# Mutating a minibinder against an Arm DNA-binding domain

The binder covers a largely hydrophobic surface of strands, loops and a short stretch of helix on its target, an Arm DNA-binding domain-containing protein from Gammaproteobacteria. This 90-residue minibinder lays its first helix across that surface and pairs a short strand with the edge of the target's sheet.

Target sequence: MSLSDNWLRAINGNPYLEKPEFADRDGLSVRITPAGTITWQYRFRIDNPSGCLTFGLYPDLGLADARKLVPV

Starting binder: STKEQVMALITTIFATAALNVINKLKGKGPSKKDVEKEFAKAISNALGNVDFDPSYSSKTLSLFEKETKEYYEKNFNKIVEELYEYLKSQ

Folding the sequences together gives this model.
Amino acid sequence: MSLSDNWLRAINGNPYLEKPEFADRDGLSVRITPAGTITWQYRFRIDNPSGCLTFGLYPDLGLADARKLVPV
Amino acid sequence: STKEQVMALITTIFATAALNVINKLKGKGPSKKDVEKEFAKAISNALGNVDFDPSYSSKTLSLFEKETKEYYEKNFNKIVEELYEYLKSQ
């Protein structure tokens, strides 16, 4: 399942006690703190090991723009 | 290929740095020198936000460092020009 703007807006800035990470596509994901802070992450692999780039905050960086920044 | 995967990460790092410069400077009428300074800072910050698994080989990490330096040297001034023109048009 991919992320939605409505869901992100509902989460943002509100107490959050559920699963802390949700994938979108192409390695894009969000991490959500108990305070409702939403951070964009790009999970990548080079050969076998994985890594993570943390690159912004919702809503300063919206869903459409976050999707444009990650490789496809 | 390993190099293609490295380049995908590098271009993403530079793209996110460029967007951070736009967000920081839009509406402020920055000089080209302001853009240059902020972009260098944003790249350094974005590089600091990369978390490589400890199992990454020194060979792969060295390739990343080499390719990042080459990309910077080749593209830094061009991207600064593009950012400045965009911010000026705002």

All structures and changes in binding here come from computation, not experiment. Binder residues are identified by position, while names such as F44 always refer to the target. Each round mutates the best design so far, and only improvements carry forward.

## Round 1: L to W at position 9, T to Q at position 16

Q: Which is predicted to bind more tightly, this variant or the starting design?

A: The starting design, by far. Its leucine rests on Y42 and F44, and its threonine on F55 and L69. The variant cannot be placed reliably, so crowding by tryptophan is only a possible explanation.

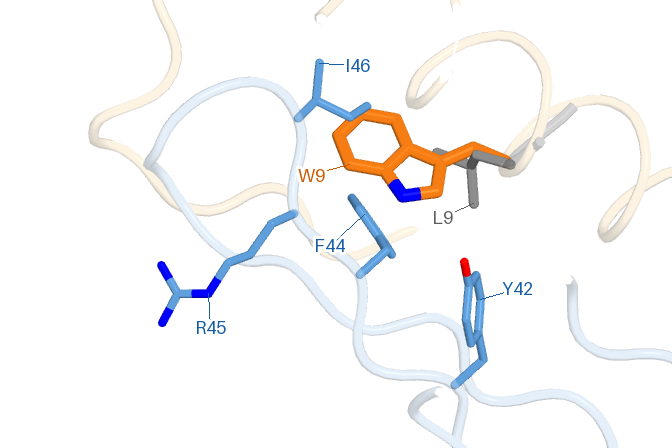
L to W at position 9, overlaid on the earlier pose near Y42, F44 and I46, with the old side chain gray, the new orange and target residues blue. Here and below, any dashes link polar atoms that lie close in one sampled model; some don't hold up in repeat predictions, and the text doesn't count them.

## Round 2: L to I at position 9, L to M at position 19

Q: Is predicted binding preserved?

A: Yes, essentially. Isoleucine keeps F44 and trades Y42 for I46, while methionine keeps L69 but leaves L61. Both remain hydrophobic, which may explain the tolerance.

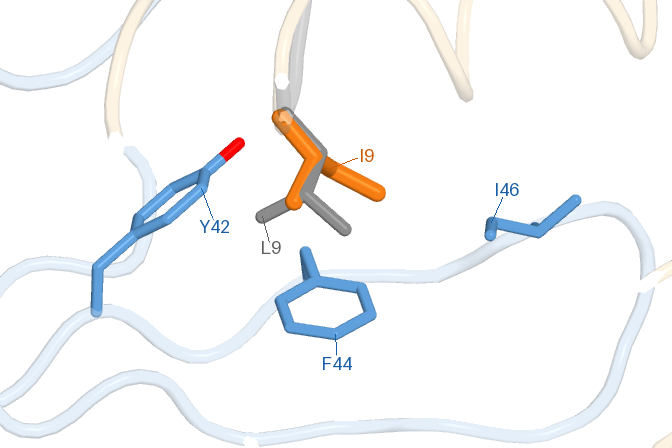
L to I at position 9, beside Y42, F44 and I46.

## Round 3: Q to K at position 5, Y to F at position 86

Q: Do these mutations raise predicted binding?

A: They don't; it is flat. Lysine still lies against I46 but loses glutamine's hydrogen bond to the D47 backbone. A new bond from position 60 to D47 may compensate. Position 86 has no lasting target contact either way.

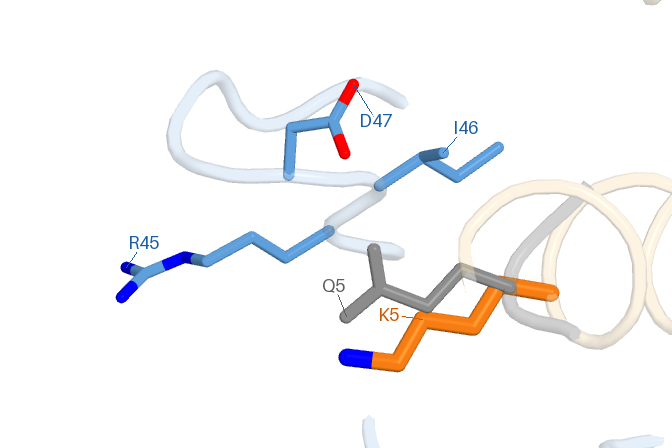
Q to K at position 5, near I46 and D47.

## Round 4: A to S at position 8, Y to W at position 56

Q: Is this variant or the best design so far the tighter binder in the model?

A: The best design so far, by a wide margin. Position 8 still meets P71. Tryptophan reaches F44 but gives up tyrosine's contact with S50 and its hydrogen bonds to the I46 and P49 backbone. The larger ring may fit this target loop poorly.

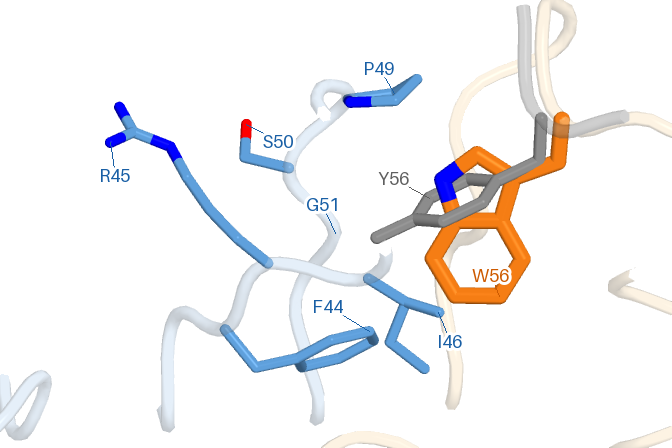
Y to W at position 56, with F44, I46, P49 and S50.

## Round 5: T to D at position 2, V to A at position 50

Q: Does computed binding hold up?

A: No, it falls sharply. Threonine hydrogen-bonds to D47, whereas aspartate brings a like charge close to it. Alanine loses valine's packing against F44. Repulsion and lost hydrophobic contact could both contribute.

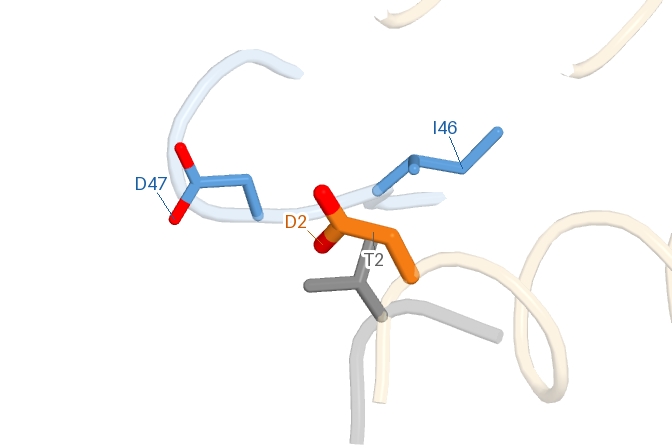
T to D at position 2, near I46 and D47.

## Round 6: I to T at position 13, A to F at position 46

Q: Is this pair expected to raise binding?

A: No, to lower it. Phenylalanine gains contact with F55, but threonine only grazes L53, where isoleucine sits snugly. That loss may outweigh the gain.

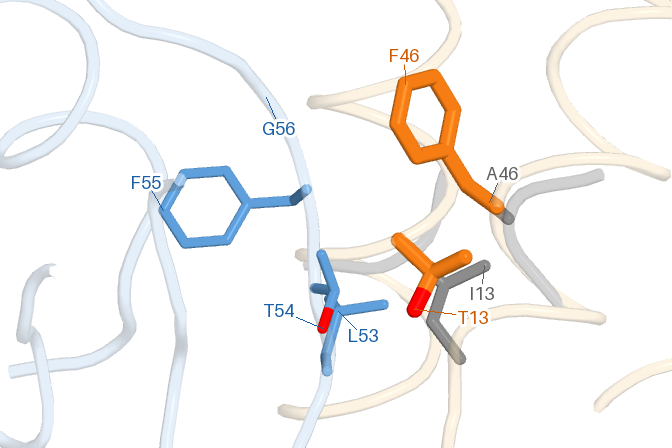
A to F at position 46 and I to T at position 13, by L53 and F55.

## Round 7: I to Q at position 13, D to S at position 53

Q: Which has higher predicted affinity, this variant or the best design so far?

A: The latter, by a long way. Its isoleucine covers L53, and its aspartate pairs backbones with S50. The variant has no dependable bound arrangement to inspect, though polar glutamine plausibly suits L53 poorly.

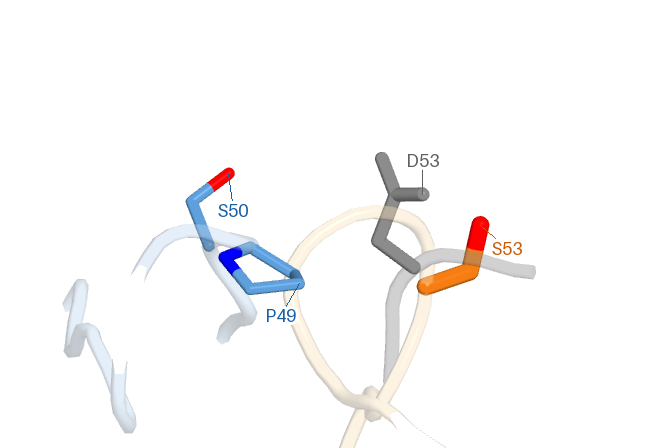
D to S at position 53, overlaid on the earlier pose near P49 and S50.

## Round 8: T to S at position 2, L to A at position 9

Q: Is modelled binding maintained?

A: No, it is greatly reduced. The original threonine engages D47, and the leucine Y42 and F44. Alanine may be too short to cover those rings, but the variant's placement is uncertain.

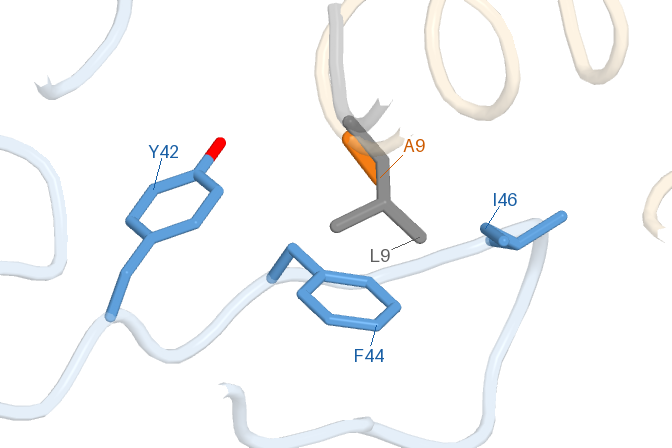
L to A at position 9, with Y42, F44 and I46.

## Round 9: A to K at position 15, N to L at position 20

Q: Do these changes strengthen predicted binding?

A: They do, and both carry forward. Alanine only brushes L69, and asparagine F55. Now lysine lies along L69 and hydrogen-bonds to the K68 backbone, while leucine makes hydrophobic contact with L61. Either mutation could supply the gain.

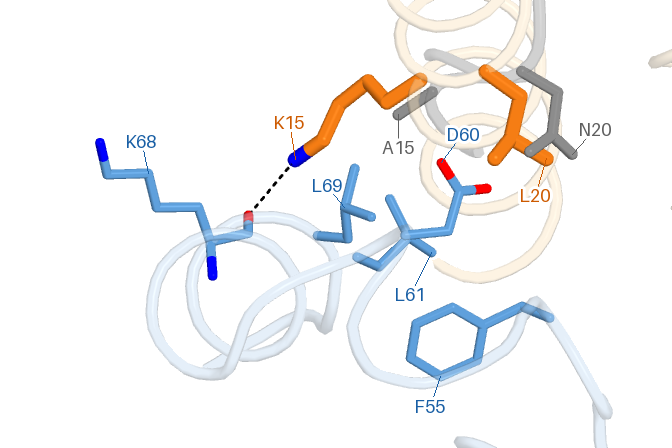
A to K at position 15 and N to L at position 20, near L61, K68 and L69.

## Round 10: V to W at position 50, D to L at position 51

Q: Compared with the best design so far, is this variant predicted to bind more tightly?

A: No, much less tightly. Valine contacts F44, and aspartate pairs backbones with C52. Added bulk may disrupt this strand pairing, although no trustworthy pose emerges to confirm it.

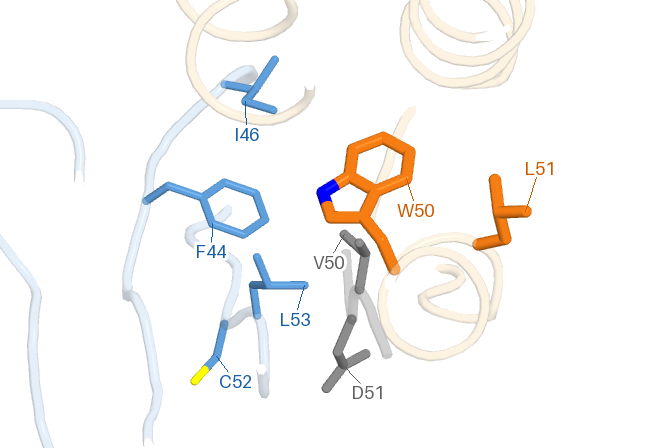
V to W at position 50 and D to L at position 51, by F44 and C52.

## Round 11: V to P at position 6, K to Q at position 15

Q: Is binding expected to be preserved?

A: No, a steep drop is predicted. Glutamine loses lysine's bond to K68 and scarcely reaches L69. Proline keeps valine's I46 contact but may distort the helix, as positions 2 and 5 lose their hydrogen bonds to D47.

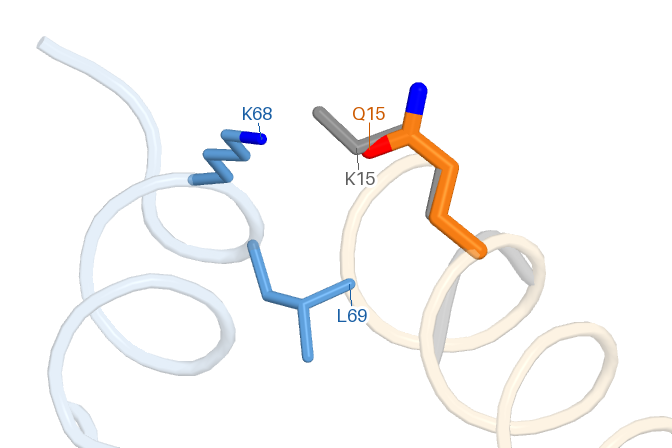
K to Q at position 15, beside K68 and L69.

## Round 12: T to V at position 16, A to L at position 46

Q: Does computed binding rise?

A: It does, and both mutations are kept. Valine retains threonine's contacts with F55 and L69, offering these nonpolar partners a methyl instead of a hydroxyl. Leucine reaches F55, whereas alanine merely skims L53. Together they probably cover this hydrophobic patch better.

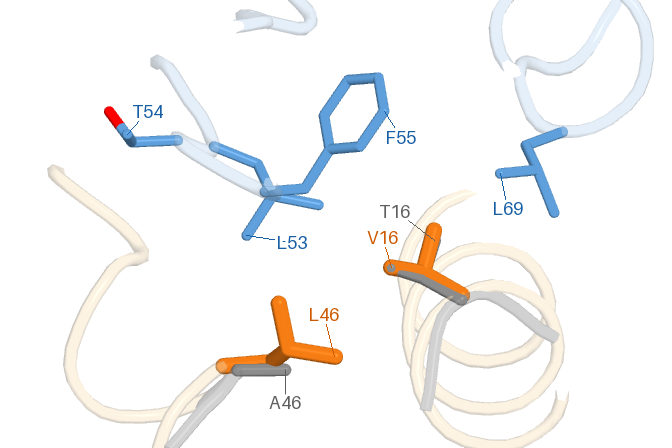
T to V at position 16 and A to L at position 46, with L53, F55 and L69.

## Round 13: L to F at position 9, D to L at position 53

Q: Which binds more tightly in the model, this variant or the best design so far?

A: The best design so far, by a large margin. Phenylalanine keeps leucine's current partners, Y42, F44 and L53, but positions 8 and 13 lose contacts, suggesting a displaced helix. Position 53 still touches S50 but loses its backbone hydrogen bond.

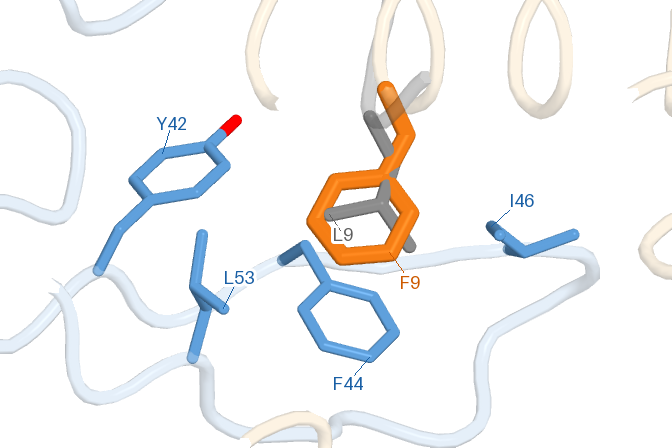
L to F at position 9, among Y42, F44 and L53.

## Round 14: A to V at position 8, L to Q at position 19

Q: Is predicted binding retained?

A: Retained and improved, so both mutations stay. Valine offers P71 more nonpolar surface than alanine does. Glutamine keeps L69 but drops leucine's contacts with L61 and D65. The contacts alone do not explain the gain.

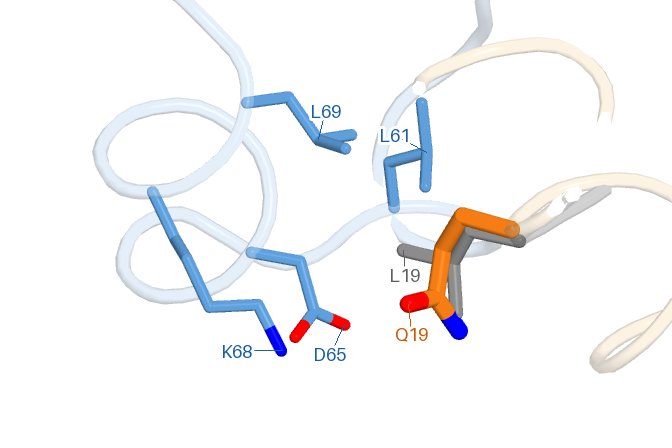
L to Q at position 19, near L61, D65 and L69.

## Round 15: L to N at position 9, Y to K at position 56

Q: Does this pair raise modelled binding?

A: It doesn't; it lowers it greatly. Asparagine puts a polar amide against F44 in place of leucine's hydrocarbon. Lysine keeps a bond to the P49 backbone but loses tyrosine's packing and its bond to I46. Both sites probably need hydrophobic contact.

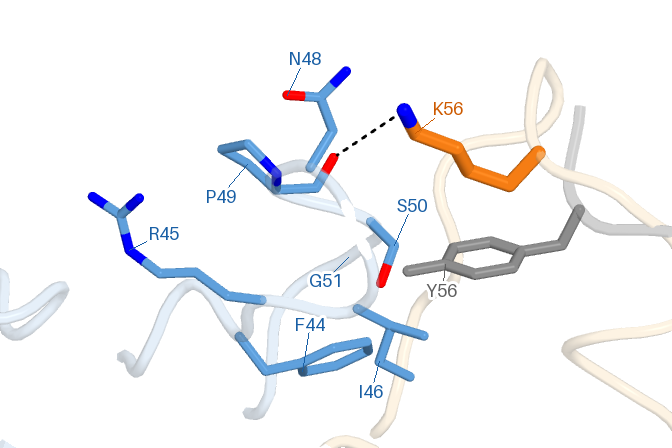
Y to K at position 56, by I46, P49 and S50.

## Round 16: V to Y at position 16, N to R at position 23

Q: Is predicted binding tighter for this variant or the best design so far?

A: The best design so far is far ahead. Tyrosine adds contact with L53 and a bond to the L69 backbone, but position 13 loses L53 and position 20 loses L61, suggesting crowding. Arginine also forfeits asparagine's hydrogen bond to the D60 backbone.

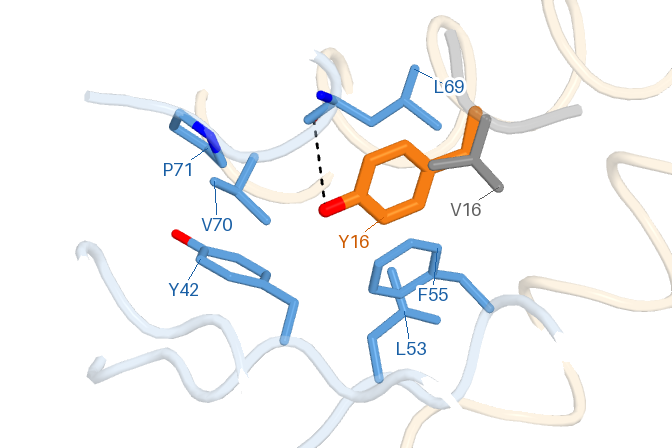
V to Y at position 16, among L53, F55 and L69.

## Round 17: Q to S at position 19, Y to F at position 56

Q: Is computed binding preserved?

A: Yes, it is about the same, so neither mutation is adopted. Serine still touches L69. Phenylalanine loses tyrosine's hydrogen bonds yet stays against I46, P49 and S50, suggesting that the ring matters more than the hydroxyl.

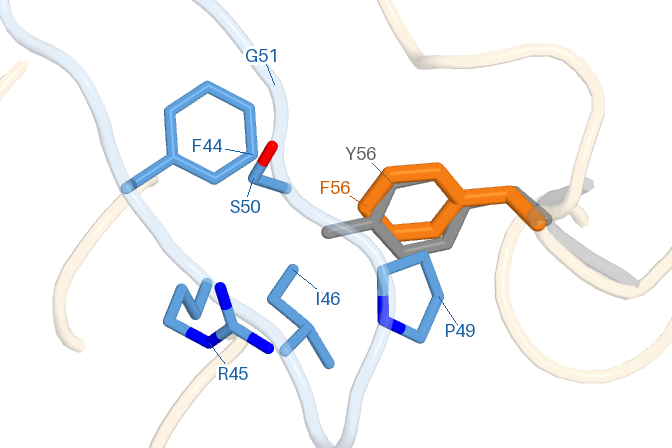
Y to F at position 56, beside I46, P49 and S50.

## Round 18: V to T at position 6, L to V at position 9

Q: Do these mutations increase predicted affinity?

A: They don't; it stays level. Position 6 largely lets go of I46, while valine at position 9 keeps F44 and picks up I46, perhaps compensating.

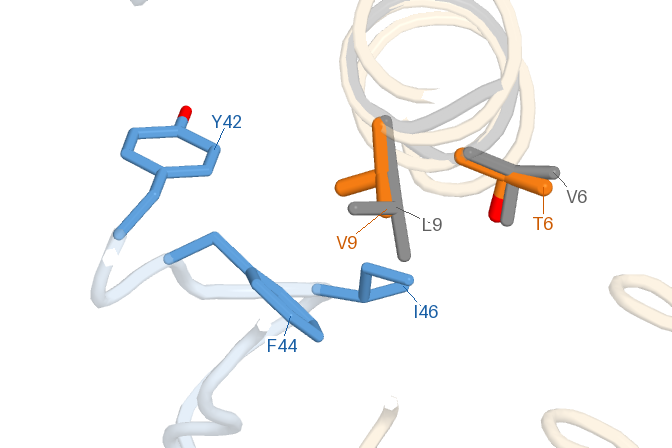
L to V at position 9 and V to T at position 6, near F44 and I46.

## Round 19: I to F at position 13, L to Y at position 46

Q: Which is expected to bind more tightly, this variant or the best design so far?

A: The best design so far, by a great deal. Phenylalanine loses most of isoleucine's contact with L53. Tyrosine keeps F55 and adds G56, but position 49 loses a hydrogen bond to the T54 backbone. The rings may be too bulky here.

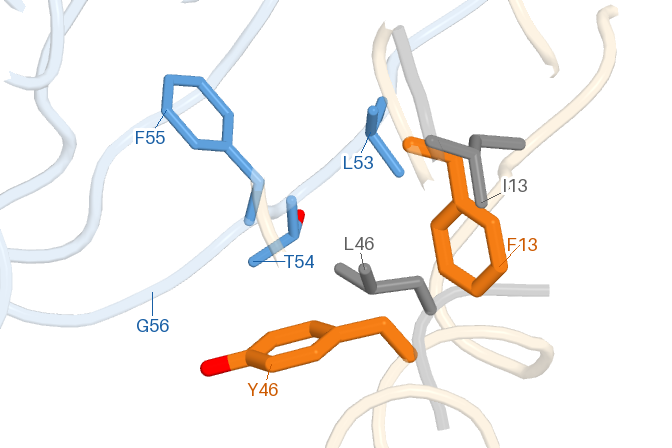
L to Y at position 46 and I to F at position 13, by L53, F55 and G56.

## The best design

The best design overall comes from round 14 and is predicted to bind far better than the start. It carries A to V at position 8, A to K at position 15, T to V at position 16, L to Q at position 19, N to L at position 20 and A to L at position 46.

Final sequence: STKEQVMVLITTIFKVAAQLVINKLKGKGPSKKDVEKEFAKAISNLLGNVDFDPSYSSKTLSLFEKETKEYYEKNFNKIVEELYEYLKSQ

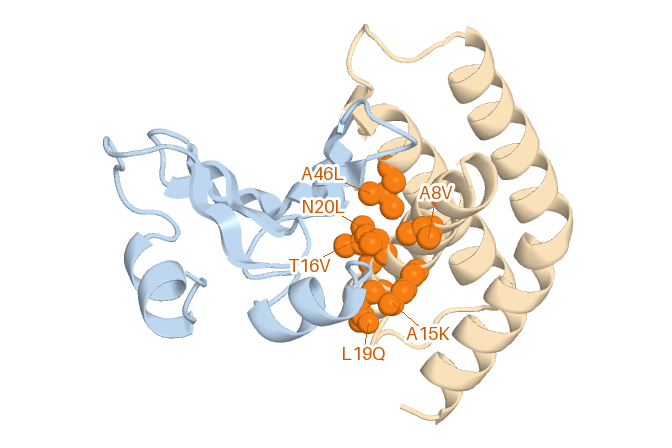
The final complex, with the target pale blue, the binder pale orange and side chains that differ from the start as orange spheres.

## What this target wants from a binder

Because the mutations come in pairs, preferences at single positions are inferences. The predictions favor medium-sized aliphatic side chains across the hydrophobic face: leucine, isoleucine or valine at position 9 against F44, isoleucine at position 13 against L53, and valine at position 16 with leucine at position 46 around F55. Valine at position 8 and leucine at position 20 extend the coverage to P71 and L61.

Around that center, they favor tyrosine or phenylalanine at position 56, intact backbone pairing along positions 49 to 53 with valine at position 50, and hydrogen-bonding side chains at positions 2, 15 and 23. Position 19 accepts varied chemistry.

They disfavor variants with aromatic or amide side chains at positions 9, 13 or 16, alanine at positions 9 or 50, tryptophan at positions 50 or 56, proline in the first helix, or a negative charge beside D47.